# A minibinder against the bacterial toxin YoeB

The target is YoeB: MKVVFTEQAWADYVYWSETDRRMIKRINRLIEESKRDPFAGIGKPEPLRGDLSGYWSRRIDEEHRLVYRARGDELIVVQARYHY

The starting design is a 76-residue minibinder: MEIDYDEVEELVKEYSKKYGLPNYLIMYAEGGPSVAVDVKTDDEDKVDKFVEDLDKALKERFGITLLVIAEPEEDE

The site on YoeB combines a strand edge, K2 to F5, with a helical surface bearing the aromatic W10 and Y13, the aliphatic I24 and I31, and the polar N28 and E32. The binder's first strand pairs with that edge through backbone hydrogen bonds, while side chains from its sheet cover the helices.

Nothing here has been assayed: all structures and effects on binding are a model's predictions. Each trial modifies the current lead, initially the starting design.

## Trial 1: Y28→F/D38→N/I69→F

Binder Y28 pairs with the backbone of target V3 and F5 and lies against K2 and V4. Binder D38 hydrogen-bonds to target N28 near the like-charged E32, and binder I69 touches target Y13 and I24.

If Y28→F/D38→N/I69→F goes ahead, the current lead is predicted to be roughly matched as a binder of YoeB. N38 keeps the hydrogen bond without the repulsion, but F28 loses target K2, and F69 trades target I24 for S17. Gains and losses may cancel, and the lead stays.

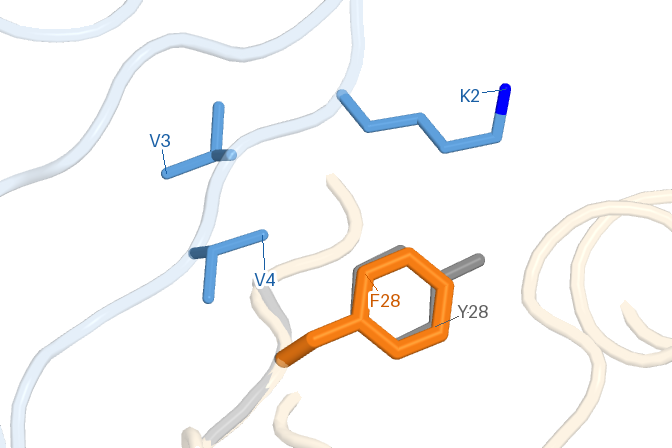
Y28→F beside target K2, V3 and V4, with the old side chain gray, the new one orange and target residues blue. The close-ups each come from a single predicted structure, whose polar contacts are dashed; the discussion ignores those that don't recur across predictions.

## Trial 2: Y28→I/A36→W/E71→Q

Binder Y28 lines the target's strand edge, while A36 and E71 rest on target W10 and K25, respectively.

When Y28→I/A36→W/E71→Q is introduced, the predicted complex is far weaker. No reliable binding arrangement emerges. Tryptophan may crowd target W10, but its effect is not isolated.

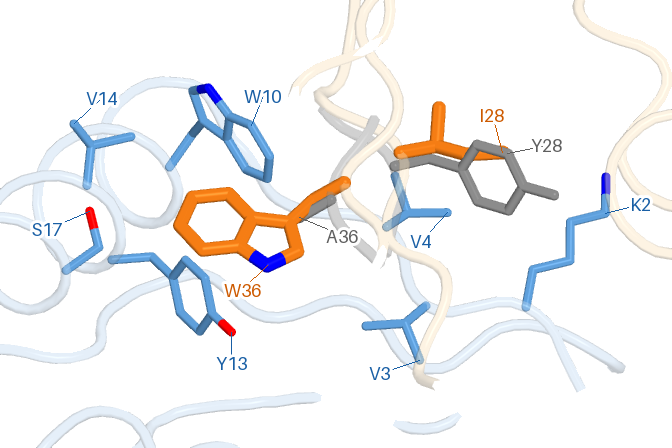
Y28→I/A36→W with target K2 to V4, W10 and Y13.

## Trial 3: K40→Y/E52→D

Binder K40, on the second strand, forms a salt bridge with target E32; binder E52, on a helix, has no lasting contact.

Put simply, K40→Y/E52→D is expected to make this binder stick less tightly. Y40 hydrogen-bonds to target N28 instead, and binder L25 also loses target E32. Leaving that glutamate unpartnered may be the cost.

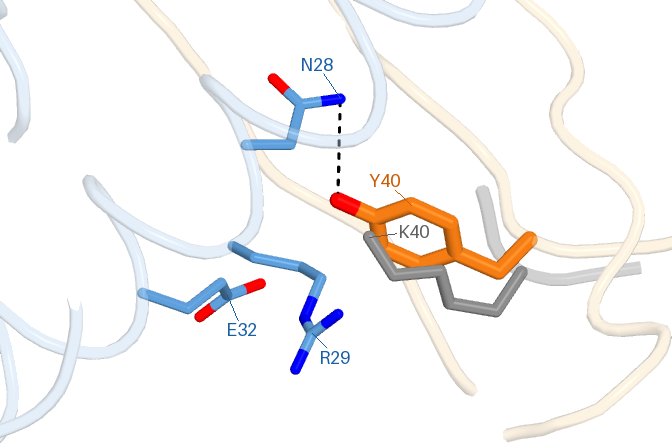
K40→Y near target N28, R29 and E32.

## Trial 4: S34→Y/E71→V

Binder S34 sits against target W10, and binder E71 against target K25.

If S34→Y/E71→V goes ahead, the current lead is predicted to remain the better binder. Both new residues keep those partners, although binder E9 loses its salt bridge to target K2. The local contacts offer no clear explanation.

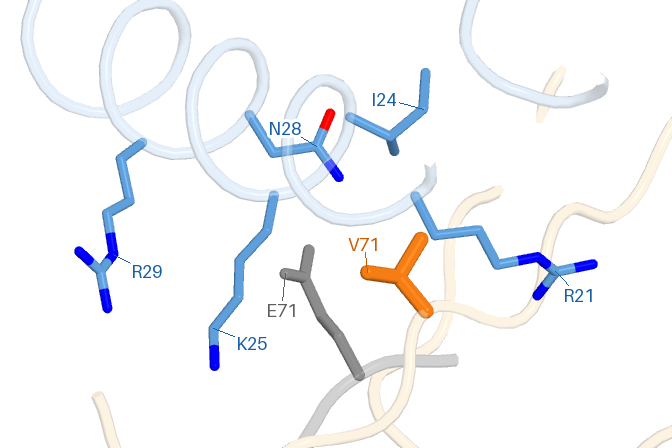
E71→V among target R21, K25 and R29.

## Trial 5: M27→H/S34→Y/A70→D/P72→W

Binder M27 nestles among target V3, F5 and Y13. Binder S34 touches target W10, the backbone of binder A70 hydrogen-bonds to target R21, and binder P72 has no steady partner.

When M27→H/S34→Y/A70→D/P72→W is introduced, the modelled complex is weaker. H27 adds a hydrogen bond to target Y13 and Y34 stays on W10, but D70 and W72 only graze the target. A polar ring may suit methionine's largely hydrophobic niche poorly, though any of the replacements could contribute.

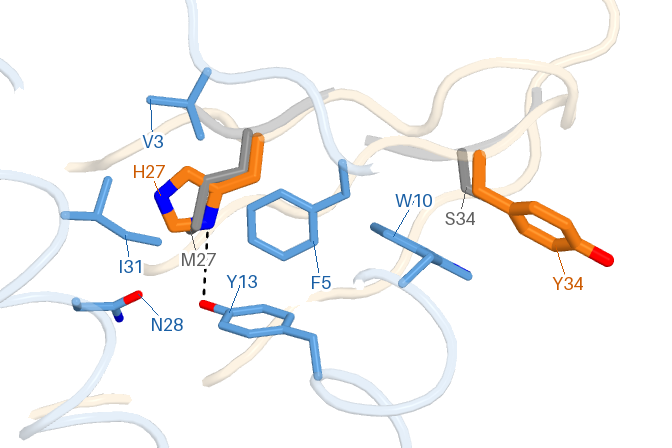
M27→H/S34→Y with target V3, F5, W10 and Y13.

## Trial 6: L25→N/L67→H

Binder L25 covers target N28, I31 and E32, and binder L67 meets target W10 and Y13.

Put simply, L25→N/L67→H is predicted to loosen the binder's hold. N25 exchanges its packing for a hydrogen bond to target E32, and H67 retains only W10. The new bond probably cannot repay the lost nonpolar contact.

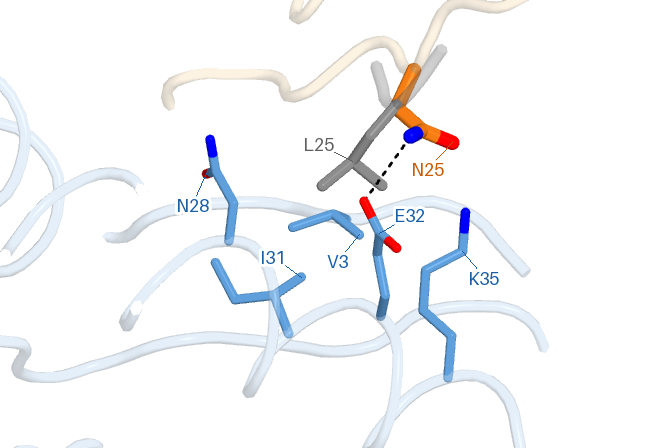
L25→N beside target N28, I31 and E32.

## Trial 7: E9→G/Y28→N/A36→L/K40→H

Binder E9 and K40 form salt bridges with target K2 and E32, respectively. Binder Y28 pairs with the strand edge, and A36 faces target W10.

If E9→G/Y28→N/A36→L/K40→H goes ahead, the current lead is expected to be much the better binder. The variant cannot be placed on YoeB with confidence. Removing salt bridges and an aromatic ring while adding bulk at W10 plausibly disturbs too much at once.

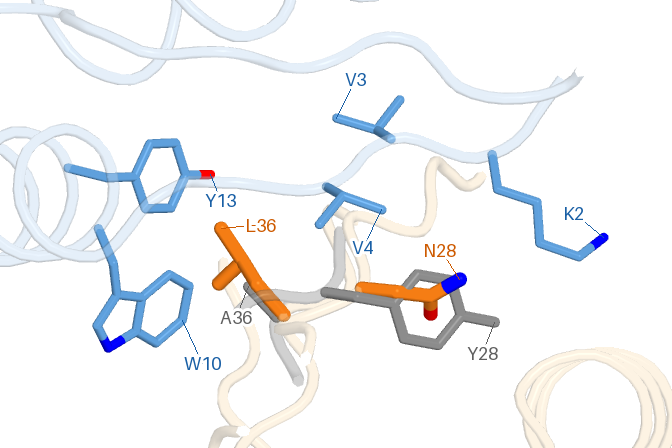
Y28→N/A36→L, laid onto the earlier design's pose, with target K2 to V4, W10 and Y13.

## Trial 8: Y28→F/P33→R/T65→K/I69→F

Binder Y28 touches target K2 and V4, and binder I69 touches target Y13 and I24. Binder P33 and T65 make no sustained contact.

When Y28→F/P33→R/T65→K/I69→F is introduced, the predicted complex is tighter, and this variant becomes the current lead. F28 preserves the strand pairing, and F69 spreads across target Y13, S17, R21 and I24. That broader coverage may help. However, both phenylalanines also appear in the neutral first trial, so R33 and K65 may matter despite lacking steady contacts.

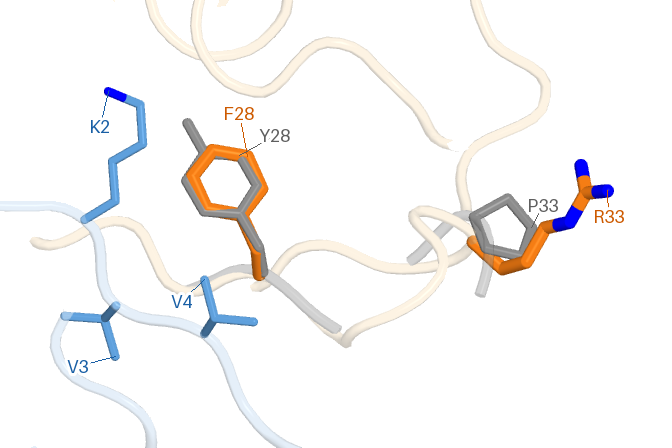
Y28→F/P33→R with target K2, V3 and V4.

## Trial 9: L25→H/S34→E

Binder L25 lies over target N28, I31 and E32, while binder S34 adjoins target W10.

Put simply, L25→H/S34→E is computed to make the binder stick less tightly. H25 and E34 hydrogen-bond to target E32 and W10, respectively, but H25 no longer reaches N28 or I31. Again, polar bonds seem a poor exchange for leucine's packing.

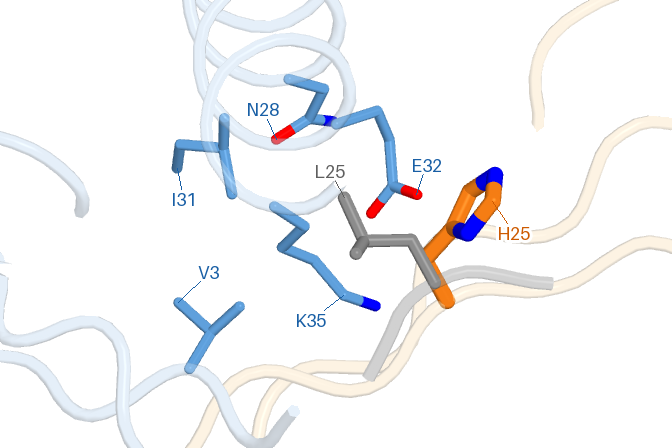
L25→H beside target N28, I31 and E32.

## Trial 10: L25→D/A29→S/E71→W

Binder L25 occupies the patch around target I31; binder A29 and E71 touch target W10 and K25, respectively.

If L25→D/A29→S/E71→W goes ahead, the current lead is predicted to bind far better than the variant. S29 keeps target W10, and W71 reaches target R21 as well as K25. D25 gains a salt bridge to target K35 but loses its packing and sits near the acidic E32, a likely source of the penalty.

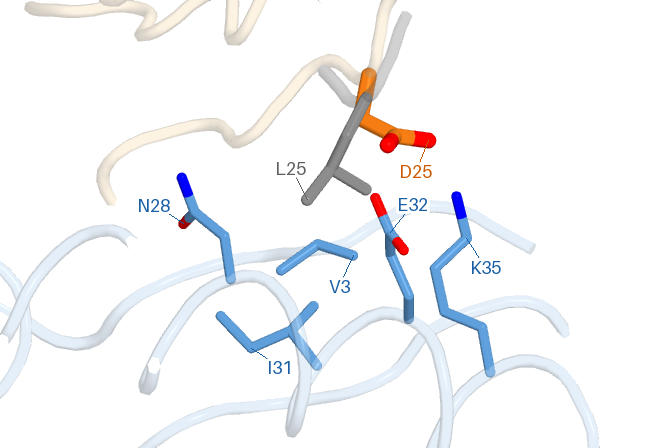
L25→D near target I31, E32 and K35.

## Trial 11: Y5→R/E76→R

Binder Y5, on the first helix, leans on target K2 and V4. The binder's terminal E76 has no regular partner.

When Y5→R/E76→R is introduced, the modelled complex is tighter, and both replacements are carried forward. R5 keeps the packing and adds a salt bridge to target E74, while binder E9 regains its bridge to target K2. Arginine's long stem and charged tip probably suit this spot, though R76 could contribute through overall charge.

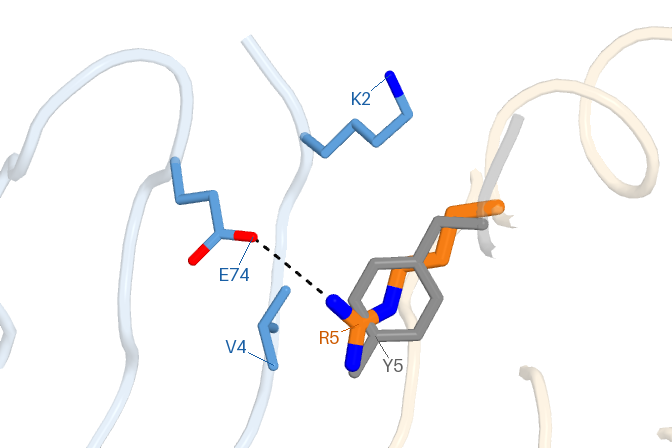
Y5→R with target K2, V4 and E74.

## Trial 12: K40→Y/A70→R/E74→D

Binder K40 pairs with target E32. In the current lead, binder A70 and E74 have no persistent contacts.

Put simply, K40→Y/A70→R/E74→D is predicted to make the binder stick far less tightly. No dependable pose results, so contacts cannot identify the cause.

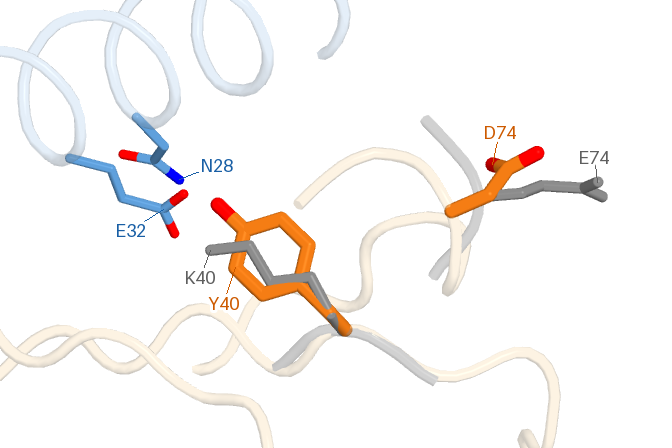
K40→Y/E74→D, laid onto the earlier design's pose, with target N28 and E32.

## Trial 13: E2→P/G31→S/D38→N

Binder E2 and G31 lie in loops without steady contacts. Binder D38 hydrogen-bonds to target N28, close to the negative charge of E32.

If E2→P/G31→S/D38→N goes ahead, the current lead is expected to be outperformed, so the variant takes its place. N38 keeps the bond without the charge, and binder E74 gains a salt bridge to target R29. Relief of repulsion is a plausible reason, but the first trial includes N38 with no net gain, and the loop replacements may help indirectly.

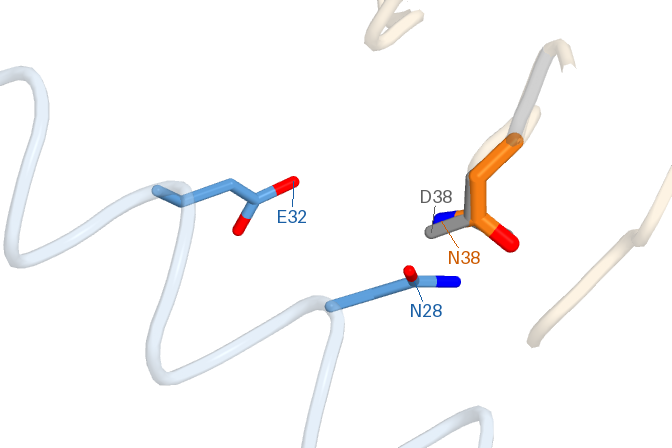
D38→N beside target N28 and E32.

## Trial 14: R5→V/F28→I/E30→T/A36→I

Binder R5 bridges to target E74, and binder F28 and E30 pair with the strand edge, E30 also reaching target T6 and E7. Binder A36 meets target W10.

When R5→V/F28→I/E30→T/A36→I is introduced, the computed complex is much weaker. V5 loses the salt bridge, I28 keeps only backbone bonds, and T30 merely brushes the strand. I36 touches target F5, W10 and Y13, but its bulk may hinder close pairing along the edge.

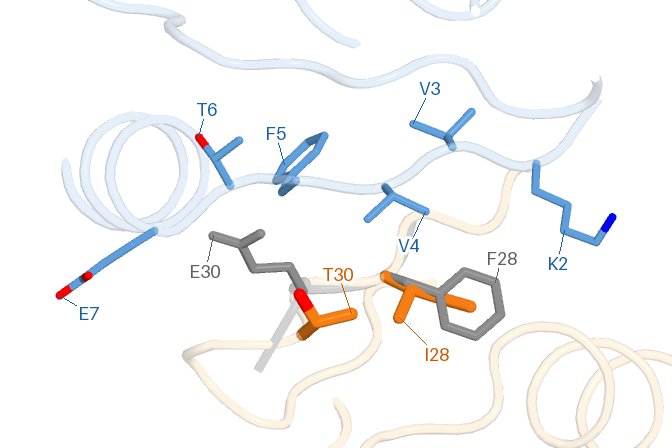
F28→I/E30→T along target K2 to E7.

## Trial 15: R5→Q/A36→T/E71→D

Binder R5 contacts target K2, V4 and E74, and binder A36 contacts target W10. Binder E71 now forms a salt bridge with target R29.

Put simply, R5→Q/A36→T/E71→D is predicted to weaken the binder's grip greatly. Q5 retains only target K2, T36 stays on W10, and the shorter D71 loses R29. Lost salt bridges and a branched side chain against W10 may share the blame.

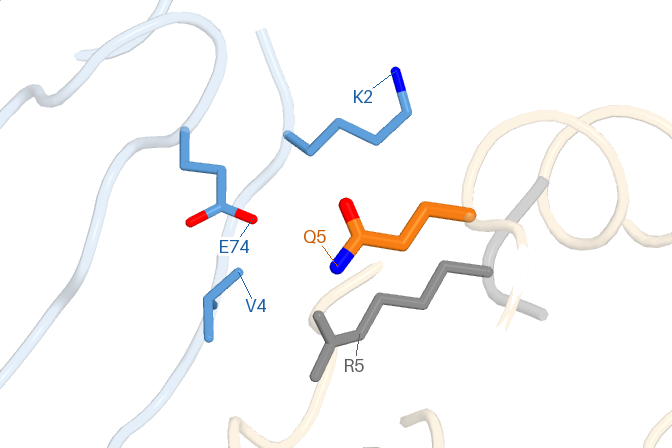
R5→Q with target K2, V4 and E74.

## Trial 16: I3→V/K40→Y/E71→A

Binder I3 has no stable contact, while binder K40 and E71 form salt bridges with target E32 and R29, respectively.

If I3→V/K40→Y/E71→A goes ahead, the current lead is predicted to be outperformed, and the variant succeeds it. The bridges to target R29 disappear, but Y40 both lies against target E32 and hydrogen-bonds to it. The same tyrosine turns to target N28 in trial 3 and accompanies a large loss in trial 12, so its value seems to depend on the surrounding sequence.

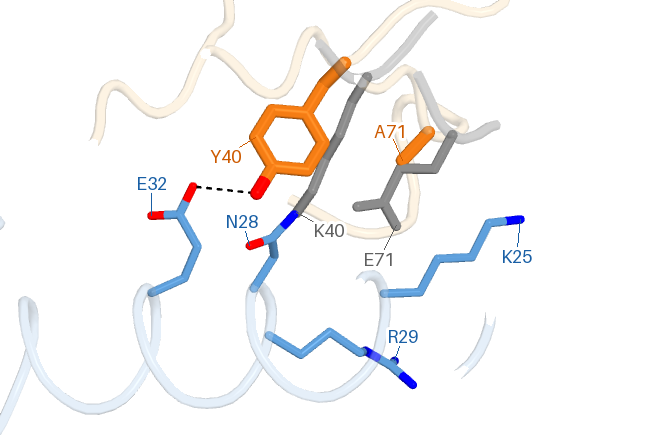
K40→Y/E71→A with target K25, N28, R29 and E32.

## Trial 17: F28→L/Y40→E/F69→Y

Binder F28 pairs with the strand edge and touches target K2. Binder Y40 holds target E32, and binder F69 spans target Y13, S17, R21 and I24.

When F28→L/Y40→E/F69→Y is introduced, the predicted complex is far weaker. L28 keeps its predecessor's contacts, but E40 disengages and Y69 loses target R21 and I24. An acid is probably unwelcome near target E32, and the added hydroxyl may shift the ring at 69.

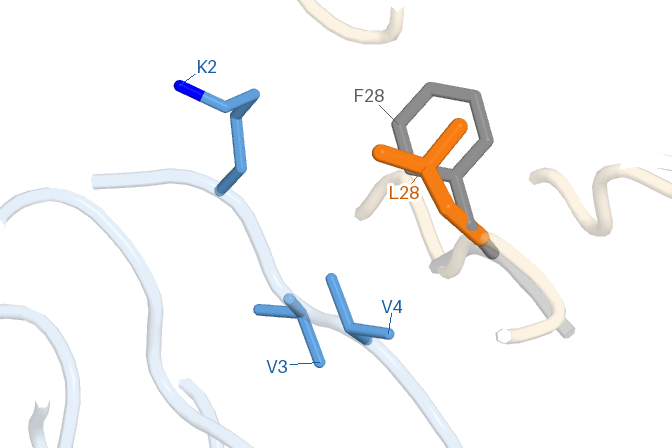
F28→L beside target K2, V3 and V4.

## The final design

The best design comes from trial 16 and is predicted to bind far better than the start, with a confidently modelled interface. It accumulates Y28→F/P33→R/T65→K/I69→F, Y5→R/E76→R, E2→P/G31→S/D38→N and I3→V/K40→Y/E71→A.

Its sequence is: MPVDRDEVEELVKEYSKKYGLPNYLIMFAESGRSVAVNVYTDDEDKVDKFVEDLDKALKERFGIKLLVFAAPEEDR

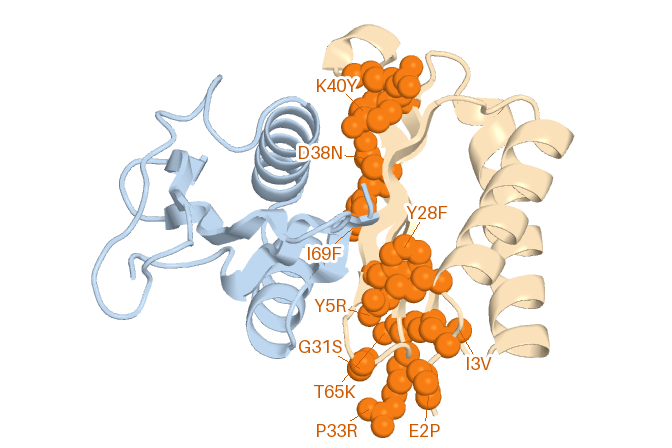
The final complex, with YoeB pale blue, the binder pale orange and side chains that differ from the start as orange spheres.

## What YoeB wants from a binder

The predictions favor backbone pairing of binder positions 28 and 30 with target V3 and F5, with an aromatic side chain at 28. Nearby, they favor arginine at 5 for target E74 and acids at 6 and 9 for target K2.

Over the target's helices, the favored binder residues are hydrophobic: L25, M27, L67 and F69. Small side chains at 29, 34 and 36 accommodate target W10. Neutral N38 suits target N28, while target E32 takes lysine at 40 or, in the final setting, tyrosine.

Because replacements always come in groups, these preferences remain inferences. The predictions argue against polar residues at binder position 25, nonaromatic residues at 28, acids facing target E32, and anything larger than serine at 34 or alanine at 36.